Designing a minibinder against the ferritin-like protein YciE

The target is the ferritin-like metal-binding protein YciE from Paraburkholderia.

Target sequence: MTTHREELLRLLRDAHICGQGSARLLMVLLERHPGRGPCSATVENFLSRTLEHQDMLAGCVARIEENTLMQLPERSDPVELFSPEHSGTKDLSRELAHVRKCLSQEIELYSKIIATAEAGGFFETRFICEGIQSEKSSMVAWLRLHASHREPPGLH

Starting binder sequence: MSKKKDKSEKLNRKAIRKAIKEIREIMEDPPDNDKEISDDLIEKIIKKLKRKFGDSSPESISLFKRVIKVYLGI

Co-folded model of the target and the binder:
Amino acid sequence: MTTHREELLRLLRDAHICGQGSARLLMVLLERHPGRGPCSATVENFLSRTLEHQDMLAGCVARIEENTLMQLPERSDPVELFSPEHSGTKDLSRELAHVRKCLSQEIELYSKIIATAEAGGFFETRFICEGIQSEKSSMVAWLRLHASHREPPGLH
Amino acid sequence: MSKKKDKSEKLNRKAIRKAIKEIREIMEDPPDNDKEISDDLIEKIIKKLKRKFGDSSPESISLFKRVIKVYLGI
């Protein structure tokens, strides 16, 4: 019933929503840990890259629709944040695990986007989304090392 | 490496953290009126960021807009 083009656009918009949520989680994390924590520079980098990913997704939608403007969802509920009411610096590992979980869910969505773009012949979109997925996979790998337990160099 | 590129990337990270701080201060200032998300509010935030960074380039404005949209959930 739905064409590959229509399905792809739906998936790209879903990925945009999820990525806005991940960016917001990273932004809140930075605000809760304003010092020079051992992970602060890395989280800043992840946020910067995530913002770039969002721009790249918008570009993909625009080129597929042949529109000059992406129609973003008018309303996104904020992603429910991991809510450590007492989240001092000591809870960073738990917050990083939450970010890792959200990024892992995004990677699954990107797999669907890549498959749908391939099936529909949208090869530029596939190429771009493969690059984004690769970067997000690198982020998850880093987070697994720093969110899984007390192993991180900066925590002892 | 390329000094231009390295400097731009470092500035981007610092700009994002600083932009988040400025946005938070605007939103915590007993909201002058409503907390309604509007083009006027967004423009006020962009204007303040341009002034604080001394930078009105299109690239910086685009970055500011992306940060604002994430912060406000739009």

All structures and binding outcomes here are computer predictions, not measurements.

1. The first trial makes the binder swaps R24->F/P31->K/L72->F. In helix 1, the binder's R24 forms a salt bridge with target E31; its loop residue P31 has no lasting contact, and L72 in helix 3 grazes the target's own R24. What this set does, basically, is boost predicted binding, and it becomes the current lead. F24 lies against target M27, V28 and E31, while K31 and F72 make no regular contact. Covering nonpolar surface with a ring may be worth more than an exposed salt bridge, though the other swaps could contribute.

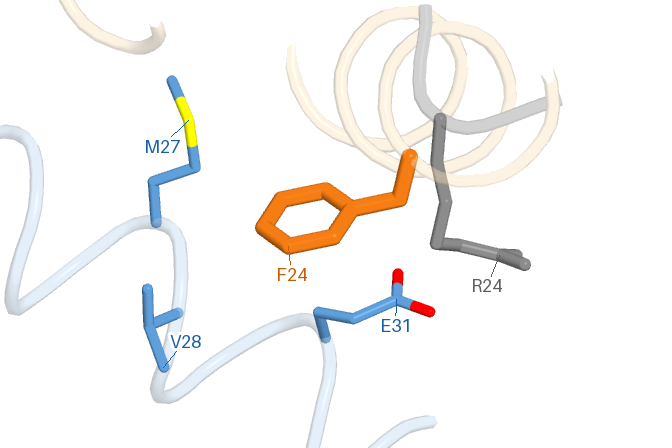
R24->F beside target M27, V28 and E31, with the old side chain gray, the new one orange and target residues blue. In every panel, a dashed line is a polar contact in that particular model; the discussion ignores those that don't recur across predictions.

2. Next comes V70->I/G73->Q. V70, in helix 3, rests on target A23, R24 and M27, while G73, in the tail loop, has no stable partner. Within the binder, this change decreases predicted affinity, so the lead stands. Q73 hydrogen-bonds to the backbone of target Q20, and I70 keeps valine's partners. However, binder I16 leaves target L47 and S48, and F24 leaves target M27. The bulkier isoleucine may be nudging helix 1 away.

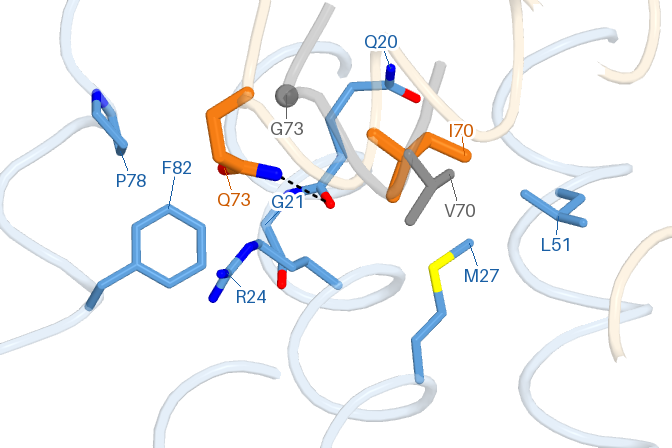
V70->I/G73->Q among target residues including Q20, R24 and M27.

3. This trial makes R66->Q/G73->Q. In the current lead, R66 of helix 3 forms salt bridges with target E52 and D55, and G73 is unengaged. Relative to that lead, the variant is predicted to bind better, and both swaps are carried forward. Q66 hydrogen-bonds to the backbone of target L51. Q73 does the same with target Q20 and G21 and leans on target Q20 and R24. Glutamine's reach and neutral amide seem to suit these backbone groups. Since trial 2 also had Q73, suspicion there falls on I70.

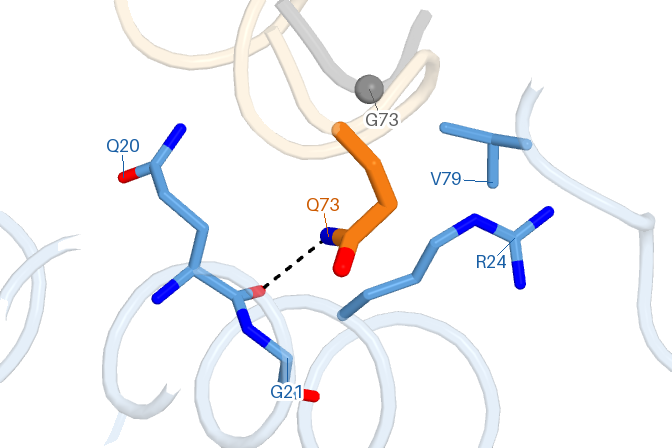
G73->Q near target Q20, G21 and R24.

4. The swaps are S38->V/V70->I/Q73->G. S38 sits in a loop off the interface, V70 contacts target A23, R24 and M27, and Q73 bonds to the backbone of target Q20 and G21. If these swaps are made, the binder is expected to bind much worse, so they are dropped. No reliable bound arrangement emerges, leaving no new contacts to read. Glycine cannot replace glutamine's side-chain hydrogen bonds, and I70 may add crowding.

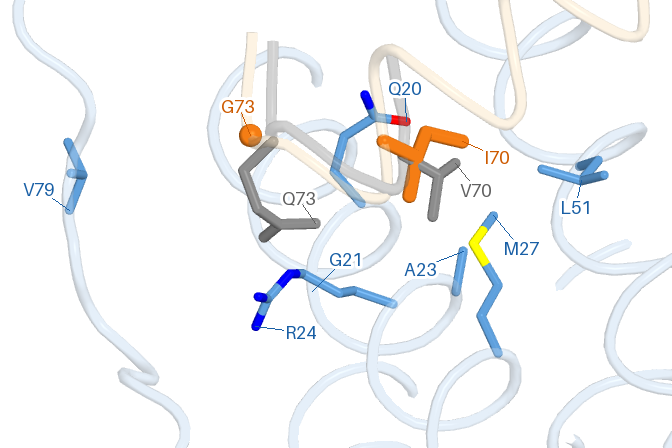
V70->I/Q73->G with target residues including Q20, G21, A23, R24 and M27.

5. Both swaps in V67->I/V70->I fall in helix 3. V67 only brushes target M27 and L51, whereas V70 sits against target A23, R24 and M27. In this variant, the binder's modelled hold is far weaker, and the lead is unchanged. I67 now meets target M27 and I70 extends to target Q20, but helix 1 pays: R13, R17 and F24 lose their packing on target E44, L30 and M27 respectively. Extra bulk on one helix can apparently unseat its neighbor.

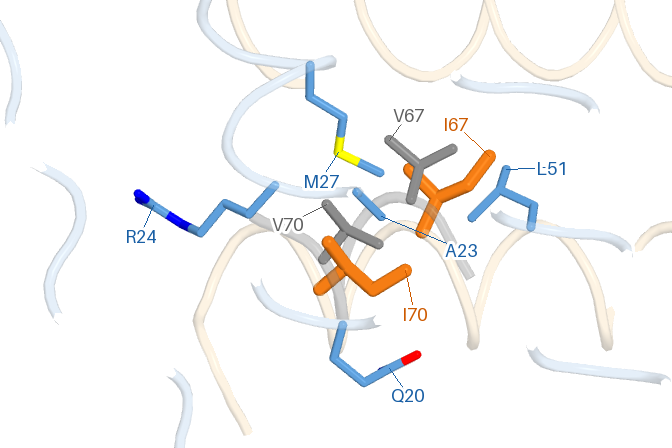
V67->I/V70->I beside target Q20, A23, R24, M27 and L51.

6. Here the swaps are R13->H/Q66->M/Y71->M. R13, in helix 1, lies along target E44, N45 and S48, and Q66 bonds to the backbone of target L51. Y71, in helix 3, touches target M27 and makes a backbone hydrogen bond with target R24. The combination makes predicted binding weaker and is not kept. M71 preserves those interactions and reaches target F82, but H13 misses target S48, and M66 merely touches target L51. Q73 also loses its bond to target G21. The added nonpolar contact seems not to repay the lost hydrogen bonds.

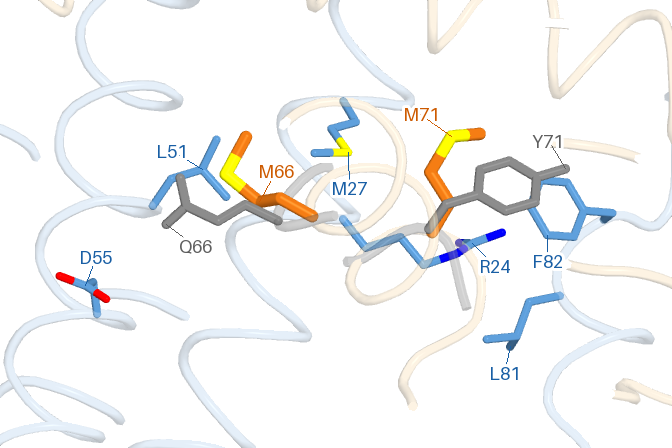
Q66->M/Y71->M among target residues including R24, M27, L51 and F82.

7. The next set is R13->K/K50->R/Q73->G. R13 contacts target E44, N45 and S48, K50 in helix 2 has no regular partner, and Q73 engages target Q20, G21 and R24. What this set does, basically, is sharply reduce predicted binding, so it is discarded. K13 retains target N45 and S48, while R50 and G73 hold nothing. The first two swaps conserve charge, making the loss of Q73 the likeliest cause, although it is not tested alone.

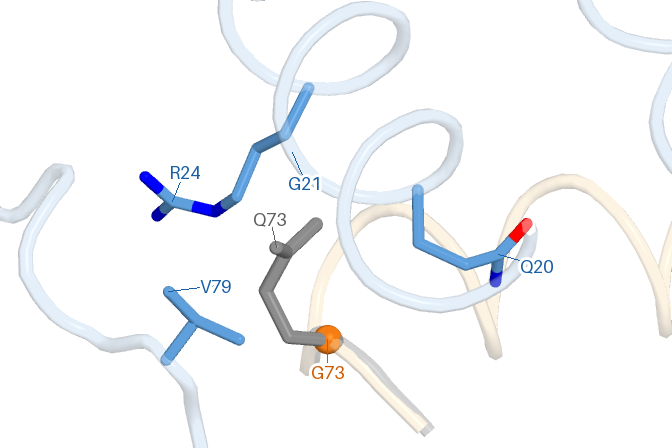
Q73->G near target Q20, G21 and R24.

8. I16->T/R17->Q/F24->E alters helix 1. I16 nestles against target L47, S48 and L51, and F24 covers target M27, V28 and E31. R17 touches target L30, hydrogen-bonds to target S40 and forms a salt bridge with target E44. Within the binder, this change greatly decreases predicted affinity, and the lead stays. The prediction settles on no dependable placement. Plausibly, threonine offers the leucines too little nonpolar surface, glutamine forfeits the salt bridge, and glutamate repels target E31, but their shares cannot be separated.

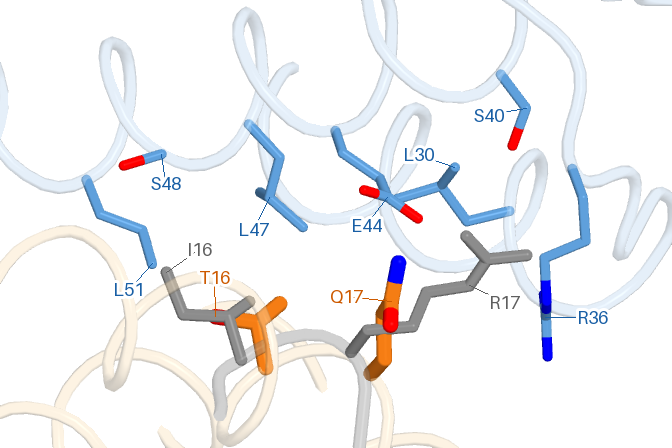
I16->T/R17->Q laid onto the earlier design's pose, with target residues including S40, E44, L47 and L51.

9. This trial tries R13->A/Q73->R. R13 runs along target E44, N45 and S48, and Q73 bonds to the backbone of target Q20 and G21. Relative to the current lead, the variant is predicted to bind far worse and is set aside. A13 scarcely reaches target E44. R73 loses the backbone bonds and brings its positive charge close to target R24. Both lost contact and repulsion could be responsible.

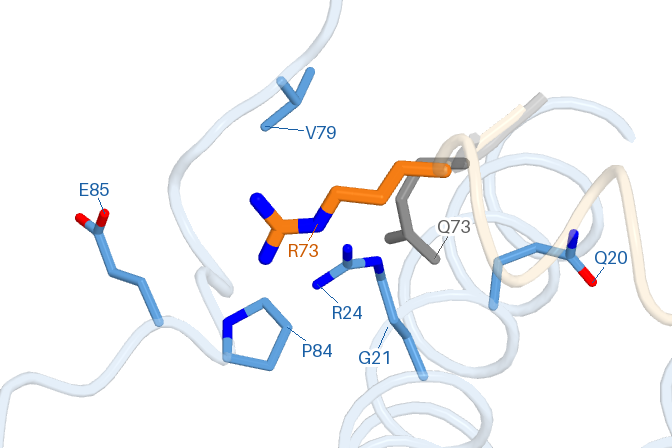
Q73->R with target residues including Q20, G21 and R24.

10. The swaps are R13->E/E59->K/S62->K. R13 meets target E44, N45 and S48, while E59 and S62, in helix 3, have no persistent partners. If these swaps are made, the binder is expected to bind better, and this becomes the current lead. K62 forms a salt bridge with target D55, a partner of R66 before trial 3. E13 hydrogen-bonds to target N45, despite sitting near the like-charged target E44, and K59 stays free. The new bonds may outweigh that repulsion and the loss of Q73's bond to target G21, but no single swap can take the credit.

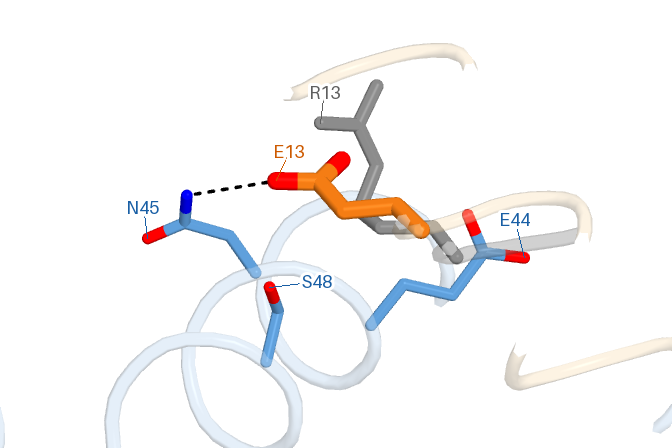
R13->E beside target E44, N45 and S48.

11. Next is M27->L/I74->L. The binder's own M27, in helix 1, has no consistent target contact, and its terminal I74 just skims target Q20. In this variant, the binder's computed hold is much weaker, so neither swap is kept. No convincing complex is predicted. The contacts do not explain such a large effect from such mild swaps; a disturbance of the binder's internal packing is only a guess.

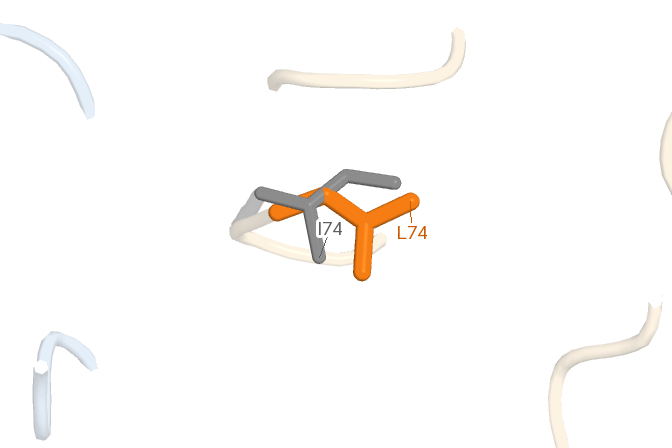
I74->L, with no target residue close enough to be drawn.

12. V67->I/V70->I is now applied to the lead from trial 10. V67 lightly touches target M27 and L51, and V70 rests on target A23, R24 and M27. The pair makes predicted binding far weaker and is rejected. I67 gains target M27 and I70 gains target Q20, while F24 loses the former and Q73 loses the latter, hydrogen bond included. The isoleucines appear to take surface that other binder residues were using well.

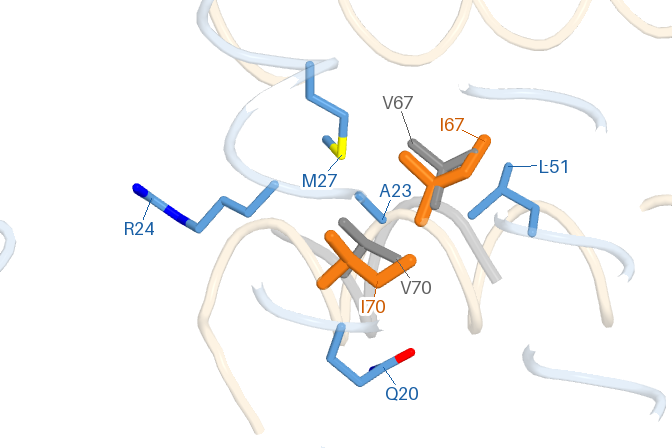
V67->I/V70->I next to target Q20, A23, R24, M27 and L51.

13. This trial makes S38->T/K47->E/V70->I. The binder's S38 and K47, in a loop and helix 2 respectively, are off the interface, and V70 has its usual partners, target A23, R24 and M27. What this set does, basically, is cut predicted binding steeply, leaving the lead in place. T38 and E47 remain unengaged. I70 reaches target Q20, Q73 loses its bond there, and F24 and Y71 both come off target M27. Since V67 is unchanged, crowding from I70 may be enough.

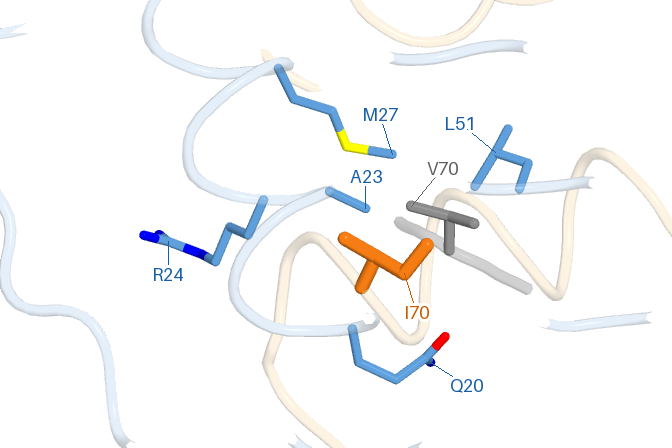
V70->I beside target Q20, A23, R24, M27 and L51.

14. The swaps are F24->N/Q73->T/I74->S. F24 lies on target M27 and E31. Q73 bonds to the backbone of target Q20 and touches target Q20, R24 and R75, while I74 grazes target Q20. Within the binder, this change decreases predicted affinity and is not adopted. The binder shifts position: N24 hydrogen-bonds to target E31, T73 makes a backbone hydrogen bond with target R24, and S74 brushes target L81, F82 and S83. These shorter side chains find partners, but probably cover too little to replace the ring and the glutamine.

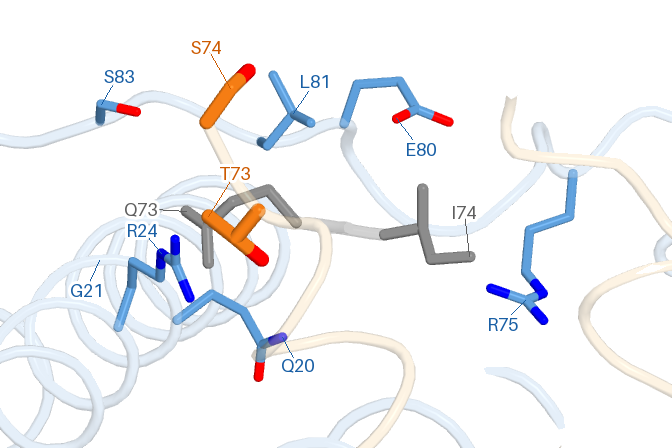
Q73->T/I74->S among target residues including Q20, R24, R75, L81 and S83.

15. Here the pair is S38->T/V70->I. S38 has no regular target contact, and V70 sits on target A23, R24 and M27. Relative to the current lead, the variant is predicted to bind much worse, so it too is dropped. T38 stays unengaged, while I70 again reaches target Q20, Q73 lets go of it, and F24 leaves target M27. This shows that trial 13's decline did not require K47->E. I70 is never tested alone, but its extra carbon is the most consistent explanation.

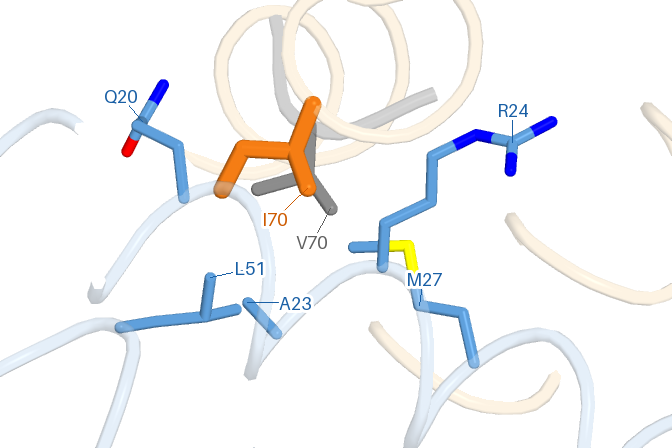
V70->I with target Q20, A23, R24, M27 and L51.

16. This trial makes I16->F/Q66->E. I16 fits against target L47, S48 and L51, and Q66 hydrogen-bonds to the backbone of that same L51. If these swaps are made, the binder is expected to bind far worse, and the lead is retained. No trustworthy docking is found. Phenylalanine may be too large for the space. Glutamate cannot donate a hydrogen bond as glutamine does, and would put negative charge near target E52 and D55.

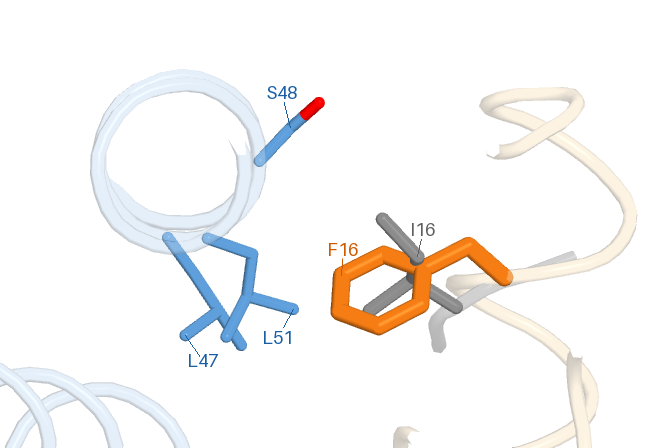
I16->F beside target L47, S48 and L51.

17. N12->M/R17->A/F24->L changes helix 1. N12 skims target S48, and F24 covers target M27 and E31. R17 forms a salt bridge with target E44 and hydrogen-bonds to target S40 and the backbone of target P34. In this variant, the binder's predicted hold is far weaker, and the swaps are not kept. M12 still only skims target S48, A17 hardly reaches target E44, and L24 retains only target E31. Q73 also loses target Q20. Removing arginine's polar network is a likely cause, perhaps compounded by losing the ring.

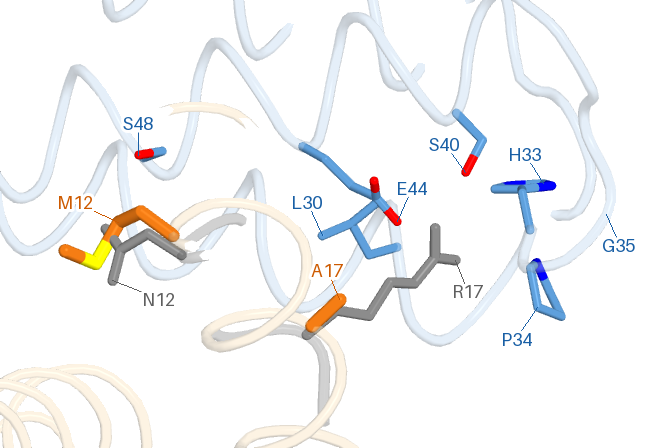
N12->M/R17->A among target residues including P34, S40, E44 and S48.

The best design overall is the lead from trial 10, predicted to bind far better than the start, with a confidently modelled interface. It carries R13->E/R24->F/P31->K/E59->K/S62->K/R66->Q/L72->F/G73->Q.

Final binder sequence: MSKKKDKSEKLNEKAIRKAIKEIFEIMEDPKDNDKEISDDLIEKIIKKLKRKFGDSSPKSIKLFKQVIKVYFQI

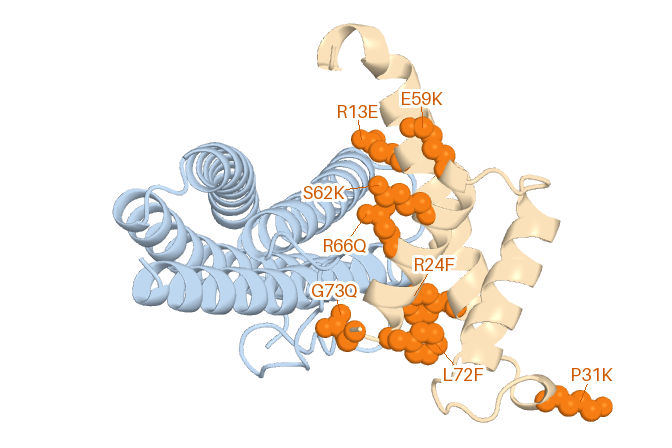
The final complex, with the target pale blue, the binder pale orange and side chains that differ from the start as orange spheres.

The predictions favor a closely fitted nonpolar center, made by binder helices 1 and 3 and edged with polar bonds. Around target M27, they favor an aromatic ring at binder position 24, supported by I20, Y71 and a compact valine at 70. Against target L47 and L51, they favor a medium-sized aliphatic side chain, I16. At the edges, they favor R17 for target S40 and E44, K62 for target D55, and neutral glutamines at 66 and 73 for the backbone of target L51 and Q20. E13 can hydrogen-bond to target N45, though its own benefit is uncertain.

The predictions argue against extra bulk at binder position 70, where every isoleucine variant fares worse. They also disfavor designs that replace I16, R17, F24 or Q73, including those that put a negative charge at 24 or 66 or a positive one at 73, near like charges on the target. Even mild swaps at binder M27 and I74 deserve caution. Because the swaps always come in groups, each of these preferences remains an inference.